# Substitutions in a minibinder against a phage gp6-like connector protein

The target is a phage gp6-like head-tail connector protein from Sphingomonadales.

Target sequence: MTVTMSAVAQGTIDAGLAETKAWLRIETATDDGAIGALVRSAIGMAEDFCAQAMFARAGVERLALSSEWTRLRACPVSAISGARAIAADGTASTLAVGTYAIDITGDGDGWVRVSQSRAETRLEVDLVAGIAADWPSLPDSLRQGIVRLAAHLFTERESSEPPPAIVTALWRPWRRMRIA

Starting binder: MSKISFEDFLELIRKRAKEDTVVVVTRRFFEDNIEAWKELSKEFEVDYKTRKDKVVFKIRPKKR

Folding the sequences together gives this model.
Amino acid sequence: MTVTMSAVAQGTIDAGLAETKAWLRIETATDDGAIGALVRSAIGMAEDFCAQAMFARAGVERLALSSEWTRLRACPVSAISGARAIAADGTASTLAVGTYAIDITGDGDGWVRVSQSRAETRLEVDLVAGIAADWPSLPDSLRQGIVRLAAHLFTERESSEPPPAIVTALWRPWRRMRIA
Amino acid sequence: MSKISFEDFLELIRKRAKEDTVVVVTRRFFEDNIEAWKELSKEFEVDYKTRKDKVVFKIRPKKR
Repeated sequence: MTVTMSAVAQGTIDAGLAETKAWLRIETATDDGAIGALVRSAIGMAEDFCAQAMFARAGVERLALSSEWTRLRACPVSAISGARAIAADGTASTLAVGTYAIDITGDGDGWVRVSQSRAETRLEVDLVAGIAADWPSLPDSLRQGIVRLAAHLFTERESSEPPPAIVTALWRPWRRMRIA
Repeated sequence: MSKISFEDFLELIRKRAKEDTVVVVTRRFFEDNIEAWKELSKEFEVDYKTRKDKVVFKIRPKKR
């Protein structure tokens, strides 16, 4: 019942790592593994908070199969490339052209419906979603929040200090309110 | 610029396009990856229609 995104590209992680090290004033490579992992974690936290993928990459969304237009949870969507019906036993059946419709609206929402009557109740949709192609093209407030969260996690590993309030303040303008 | 995005997208198409398939992309994604669409047409038979905000592709395997 959700979206599974491919991993954020290592080049993107490396760029975020470099900016995080600059913020921490760290010039050595000793902690690159640790800081890079924290950058990856902070990106995930930004994605959860904003309900948007940060970096454009492939994903699969699982949803109820419906004859009515259904909005995809993944956003912002830049491509929809296929769909398959999923049987109760997990068997996947690729949907033929003409048996389903896909669309992307100007606000970055993806849409799908299955016009052919089918026994399956679940659908998997292949897509690309993400705000930016790479680290430099991510909006400044998102980058700054990710950097500051990663730096906070690096320096506060041994305490339970909450993340700086500025982090969510920087991300809030990018938050999509989809549920409830 | 974003050749990594093209490779990921191409892998999705290869997985899918053993049969006729339809793909919708944003106009920006199309324009940002124009050279990649040229490469795709070397591997597949590709027809497309451009709309204001999006491009709709029909893609199928090349015949022998």

Every structure and binding effect described here comes from computation, and none has been measured.

## Aspartate in place of Lys54

Putting aspartate in place of Lys54, on the binder's third strand, gives a predicted loss. The lysine lies against target Asp103 and forms a salt bridge with it, whereas the mutant cannot be placed reliably. Reversing the charge probably turns that attraction into repulsion between two carboxylates. Lys54 stays.

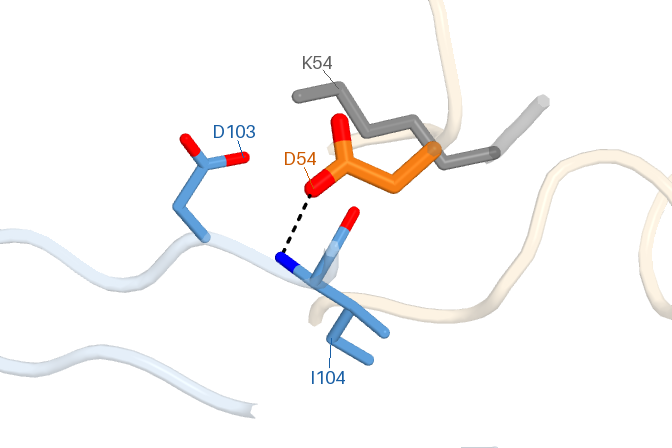
Aspartate in place of binder Lys54, with the old side chain gray, the new one orange, and target Asp103 and Ile104 blue. The close-ups each come from a single predicted structure, whose polar contacts are dashed; the text goes by what most predictions agree on, which may be fewer bonds.

## Glutamine in place of Met1

Glutamine in place of Met1, at the binder's N-terminus, ranks about level with the parent sequence. Methionine has no consistent target contact at this stage, and the mutant's pose is uncertain, leaving little to interpret. The substitution is not kept.

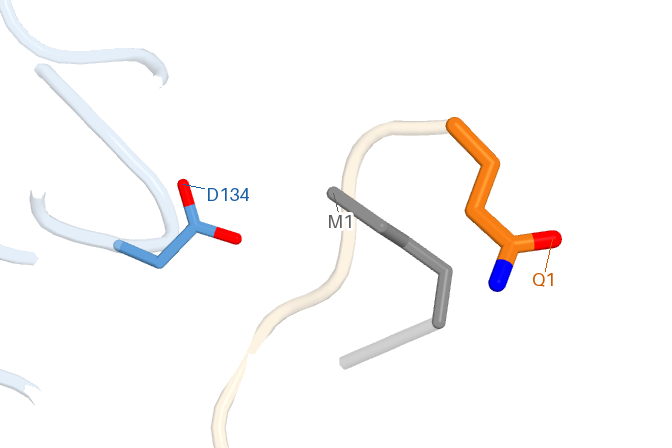
Glutamine in place of Met1, laid onto the earlier design's pose, with target Asp134.

## Leucine in place of Val25

With leucine in place of Val25, on the binder's first strand, the ranking is essentially unchanged. Both side chains rest on target Ala79, and binder Phe29 picks up a contact with target Val128. The site seems to tolerate a larger aliphatic group without rewarding it, and valine remains.

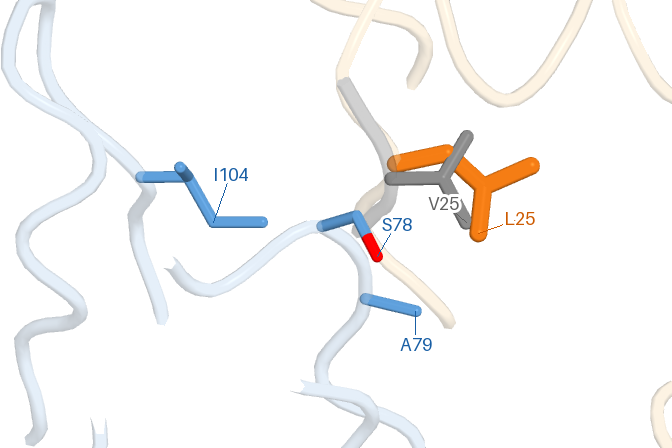
Leucine in place of Val25, with target Ser78, Ala79 and Ile104.

## Valine in place of Phe9

Valine in place of Phe9, in the binder's first helix, scores about the same as the parent sequence. The ring packs against target Ala79 and Val128, while the shorter valine only grazes those residues and Ser81. A new hydrogen bond from binder Ser2 to the backbone of target Ala133 may offset the lost packing. Phe9 is retained.

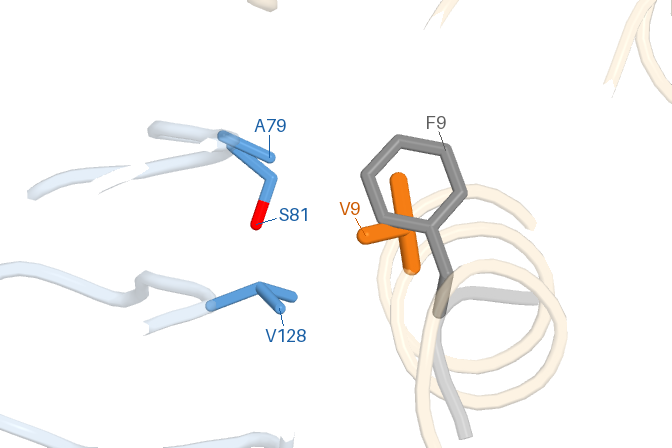
Valine in place of Phe9, with target Ala79, Ser81 and Val128.

## Glutamate in place of Asp53

The calculation is indifferent to glutamate in place of Asp53, in a binder loop. Aspartate hardly reaches target Gly106, but glutamate, one methylene longer, packs against it and hydrogen-bonds to its backbone. Meanwhile binder Arg16 loses its packing against target Gly82, so the effects may cancel. The parent sequence stands.

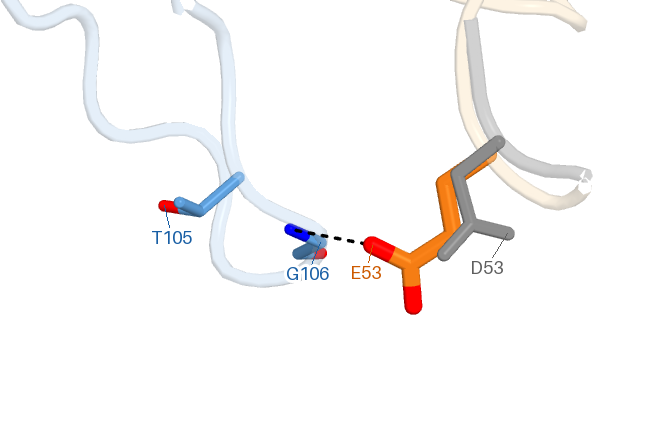
Glutamate in place of Asp53, with target Thr105 and Gly106.

## Arginine in place of Leu12

Arginine in place of Leu12, in the binder's first helix, brings a predicted gain. Leucine sets a nonpolar side chain against the charged target Asp126. Arginine forms a salt bridge with that aspartate and a hydrogen bond to the backbone of target Gly59. The better chemical match plausibly outweighs a lost contact between binder Val22 and target Ile102. This mutant becomes the parent sequence.

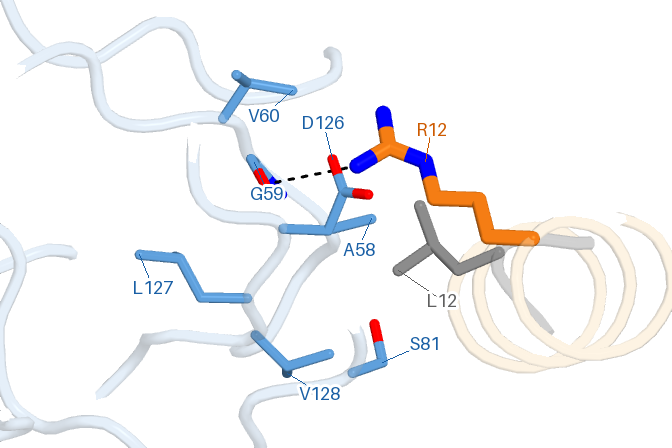
Arginine in place of Leu12, with target Ala58, Gly59, Val60, Ser81, Asp126, Leu127 and Val128.

## Glutamate in place of Val24, asparagine in place of Asp53

The mutant with glutamate in place of Val24 and asparagine in place of Asp53 ranks worse and is dropped. Val24, on the binder's first strand, makes a backbone-to-backbone hydrogen bond with target Ile80 and packs against target Ile102 and Ile104. Binder Asp53 only brushes target Thr105 and Gly106. No dependable pose emerges for the mutant. Burying a carboxylate among isoleucines is a likely cost, although the two substitutions cannot be separated here.

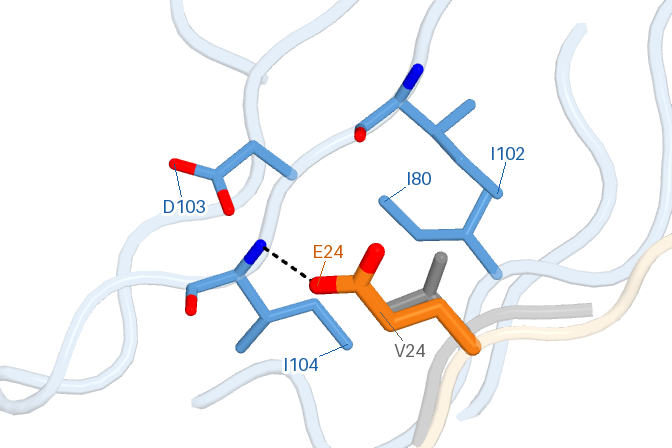
Glutamate in place of Val24, with target Ile80, Ile102, Asp103 and Ile104.

## Phenylalanine in place of Val24

Phenylalanine in place of binder Val24 is disfavored by the calculation. Valine's strand pairing and packing against the target isoleucines give way to an uncertain pose. Hydrophobicity alone appears insufficient: the ring may be too bulky for a place where the two backbones must approach closely. Valine stays.

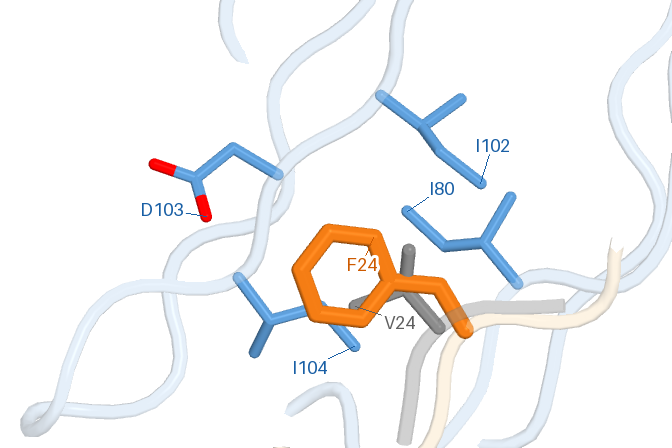
Phenylalanine in place of Val24, with target Ile80, Ile102, Asp103 and Ile104.

## Tryptophan in place of Met1

Tryptophan in place of binder Met1 leaves the ranking about where it is. In the current parent sequence, methionine lies against target Ala56, Arg57 and Val128, whereas tryptophan merely skims target Gly11. The contacts do not explain why losing that packing costs so little. Met1 is kept.

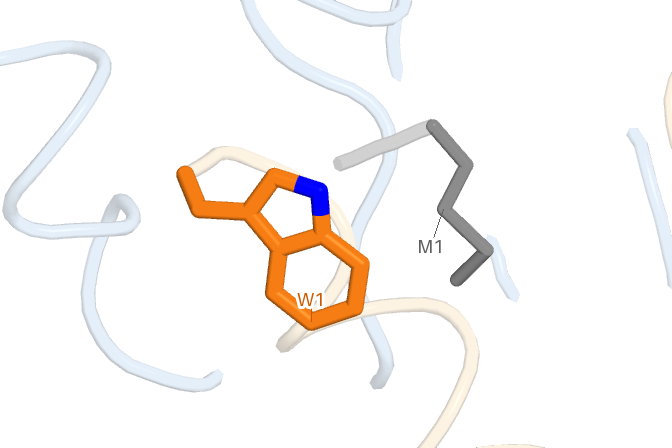
Tryptophan in place of Met1, with the old binder laid onto the new pose and no target residue close enough to draw.

## Leucine in place of Ser2, lysine in place of Arg16

Combining leucine in place of Ser2 with lysine in place of Arg16 produces a predicted loss. Binder Ser2 shares a backbone hydrogen bond with target Ala133, and Arg16, in the binder's first helix, rests on target Gly82. The mutant has no well-defined placement. Leucine might disturb the terminal loop, or lysine might be a poor stand-in for the flat guanidinium group, but neither is tested alone. Both are discarded.

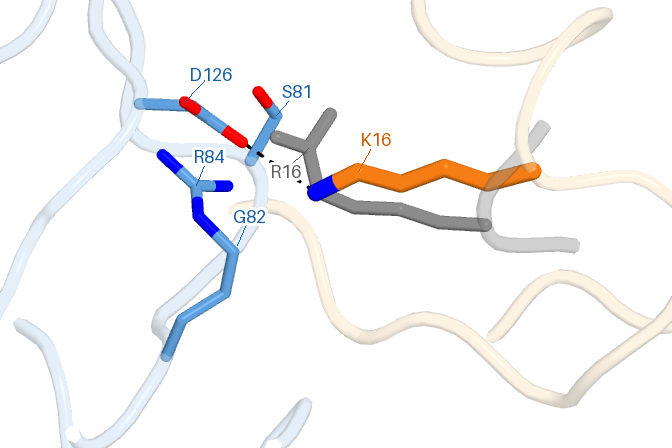
Lysine in place of Arg16, with target Ser81, Gly82, Arg84 and Asp126.

## Arginine in place of Lys58

With arginine in place of Lys58, on the binder's third strand, the mutant scores far above the parent sequence. Lysine has no stable target contact, while arginine packs against target Val97. Binder Asp20 also reaches Val97, and binder Val22 regains target Ile102. In exchange, binder Ser5 loses its packing against target Arg57, and binder Arg12 its hydrogen bond to target Gly59.

Since the charge is unchanged, the benefit probably comes from arginine's longer reach and broader tip, which may help this edge of the binder settle around Val97. Arg58 is carried forward.

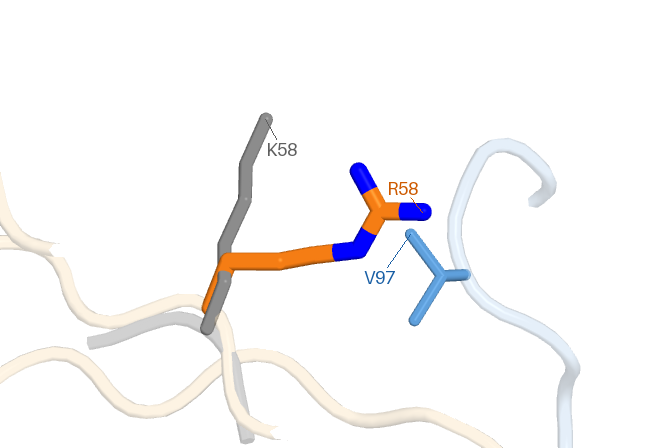
Arginine in place of Lys58, with target Val97.

## Phenylalanine in place of Val22, threonine in place of Val24

A large predicted loss follows from phenylalanine in place of Val22 together with threonine in place of Val24. Both valines sit on the binder's first strand, Val22 against target Val97 and Ile102, and Val24 against target Ile102 and Ile104. The mutant cannot be positioned with confidence. The ring could crowd its neighbors, and threonine brings a hydroxyl to a nonpolar patch, but the share of each is unknown. Neither is adopted.

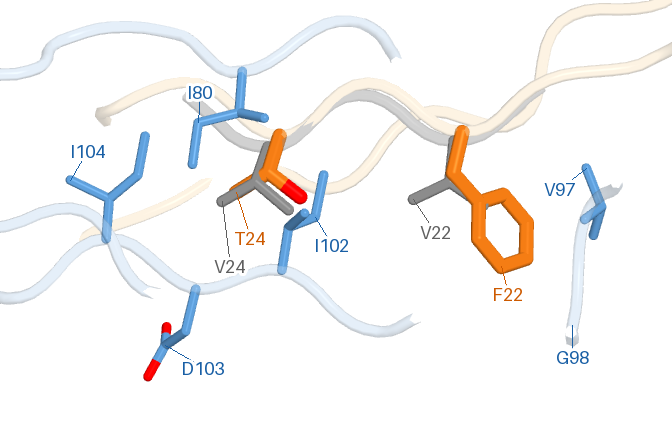
Threonine in place of Val24 and phenylalanine in place of Val22, with target Ile80, Val97, Gly98, Ile102, Asp103 and Ile104.

## Leucine in place of Met1, threonine in place of Ser5

Leucine in place of Met1, paired with threonine in place of Ser5, scores below the parent sequence. Binder Met1 packs against target Ala56, Arg57 and Val128 and makes a backbone hydrogen bond with target Ala133. Leucine holds none of these contacts. At position 5, in the binder's first helix, both serine and threonine touch the target only lightly. That points tentatively to the terminus, though the pair does not isolate it. Both substitutions are dropped.

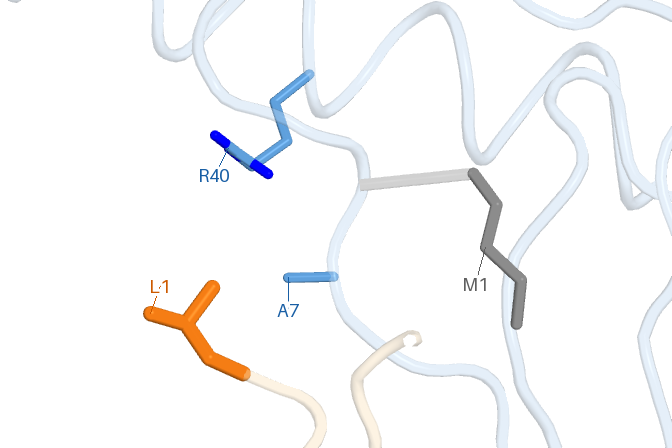
Leucine in place of Met1, with the old binder laid onto the new pose and target Ala7 and Arg40 drawn.

## Leucine in place of Phe9

The calculation disfavors leucine in place of binder Phe9. Leucine still packs against target Ala79 and Val128, and binder Asp8 and Arg12 even gain contacts. However, binder Met1 loses target Arg57 and its backbone bond to target Ala133, while binder Val22 loses target Ile102. The binder may sit differently as a whole. Smaller size alone is a poor explanation, because valine is neutral here in an earlier parent sequence. Phe9 remains.

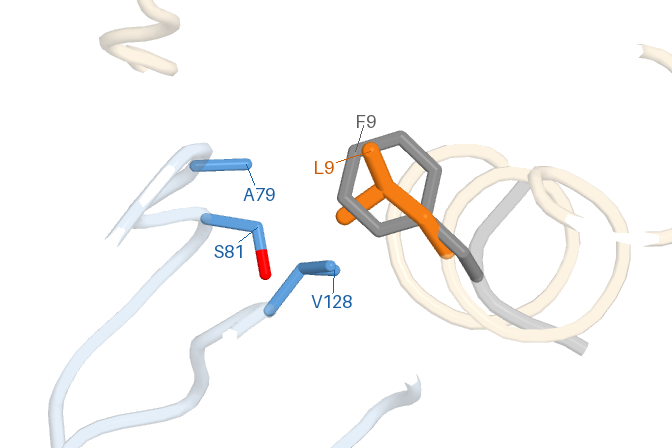
Leucine in place of Phe9, with target Ala79, Ser81 and Val128.

## Alanine in place of Ser5, glutamine in place of Val22

The mutant carrying alanine in place of Ser5 and glutamine in place of Val22 ranks far better. Glutamine preserves valine's packing against target Val97 and Ile102, adds target Tyr100, and hydrogen-bonds to the backbones of Val97 and Tyr100. Alanine gives up serine's faint contacts. Binder Phe9 and Arg16 gain contacts with target Ser81, and binder Val24 now packs against target Ile80, although binder Arg12 loses its salt bridge to target Asp126.

Glutamine seems well suited, with methylenes to cover nonpolar surface and an amide to satisfy exposed backbone. Alanine may also help by stabilizing the helix, so the credit belongs to the pair. Both enter the parent sequence.

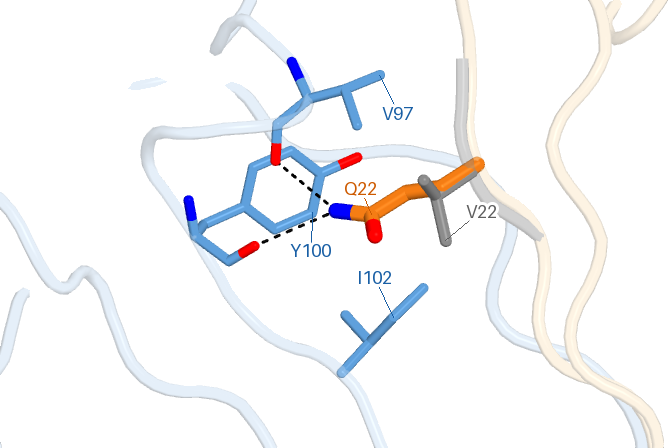
Glutamine in place of Val22, with target Val97, Tyr100 and Ile102.

## Isoleucine in place of Arg16

Isoleucine in place of binder Arg16 gives a predicted loss. Arginine now hydrogen-bonds to the backbone of target Ser81, packs against Gly82 and forms a salt bridge with Asp126, albeit near the like charge of target Arg84. Isoleucine scarcely reaches Ser81 and Gly82, and binder Met1 loses its backbone bond to target Ala133. The cost may come from losing polar contacts with nothing in return, or from putting a beta-branched residue in a helix. Arginine stays.

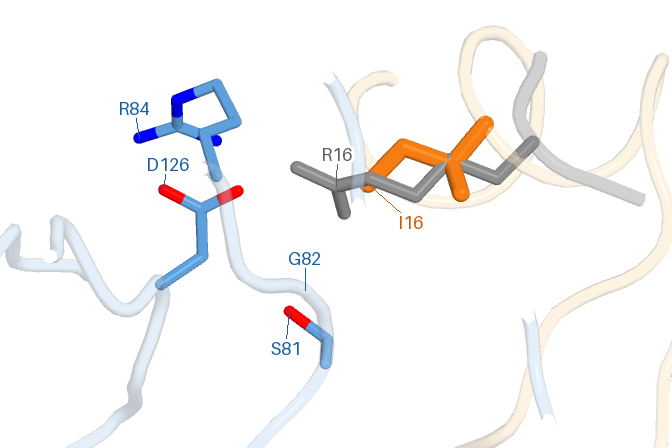
Isoleucine in place of Arg16, with target Ser81, Gly82, Arg84 and Asp126.

## Glutamate in place of Lys18

Glutamate in place of Lys18, in the binder's first helix, scores level with the parent sequence. Neither residue makes lasting contact with the target, which probably explains why this charge reversal is tolerated. It is not carried forward.

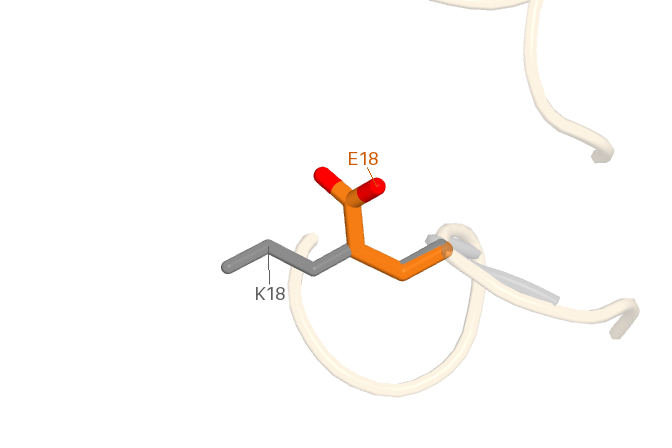
Glutamate in place of Lys18, with no target residue near enough to draw.

## Glycine in place of Arg16

With glycine in place of binder Arg16, there is no clear predicted gain or loss. All of arginine's contacts disappear, and binder Met1 loses target Arg57, Val128 and Ala133. However, binder Ala5 gains target Arg57, and binder Phe9 gains target Ile80 and Asp126. This repacking, absent with isoleucine, may compensate, so arginine's contacts do not look indispensable. The parent sequence is unchanged.

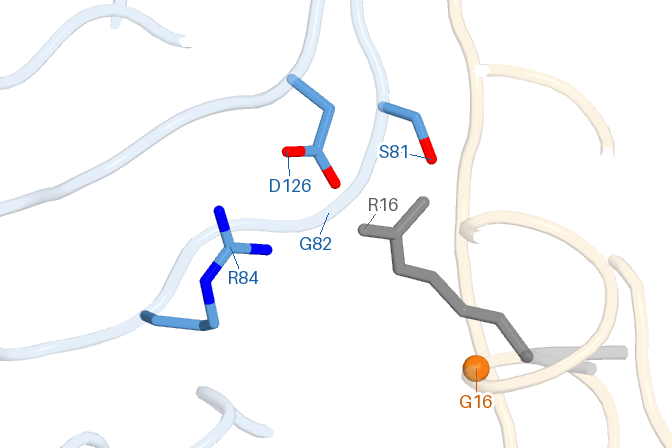
Glycine in place of Arg16, with target Ser81, Gly82, Arg84 and Asp126.

## The resulting design and what the predictions favor

The best design has alanine in place of Ser5, arginine in place of Leu12, glutamine in place of Val22 and arginine in place of Lys58. It ranks far better than the starting binder, and its interface is predicted with confidence.

Final binder: MSKIAFEDFLERIRKRAKEDTQVVVTRRFFEDNIEAWKELSKEFEVDYKTRKDKVVFRIRPKKR

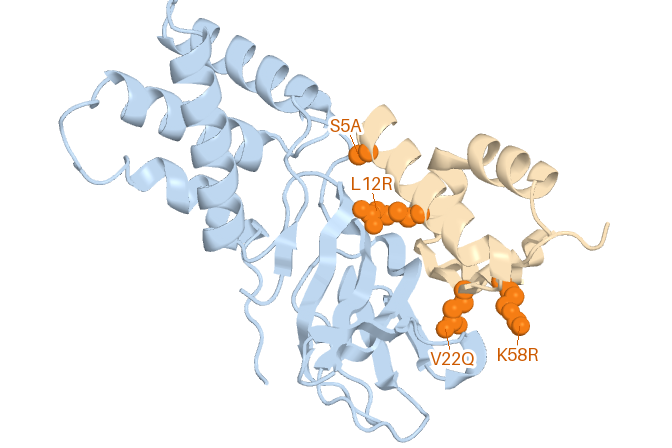
The whole final complex, with the target pale blue, the binder pale orange and side chains that differ from the start as orange spheres.

The predictions favor a binder strand that pairs with the target backbone, here through binder Val24 and Thr26 opposite target Ile80 and Ser78. Binder position 24 appears to need a compact nonpolar side chain, since every mutant with a charged, polar or aromatic residue there ranks worse, though only phenylalanine is tested alone. Position 25 accepts valine or leucine.

Around target Val97, the calculation favors long side chains with polar tips: arginine at binder position 58 and, alongside Ala5, glutamine at 22. It also favors positive charge facing the target's aspartates, with binder Lys54 at Asp103 and an arginine near Asp126, supplied first by position 12 and finally by 16.

Binder Phe9 and Met1 cover the patch around target Val128, and no tested replacement improves on either, while position 18 looks permissive. Besides changes at 24, the single substitutions to avoid, by these predictions, are aspartate at 54, leucine at 9 and isoleucine at 16.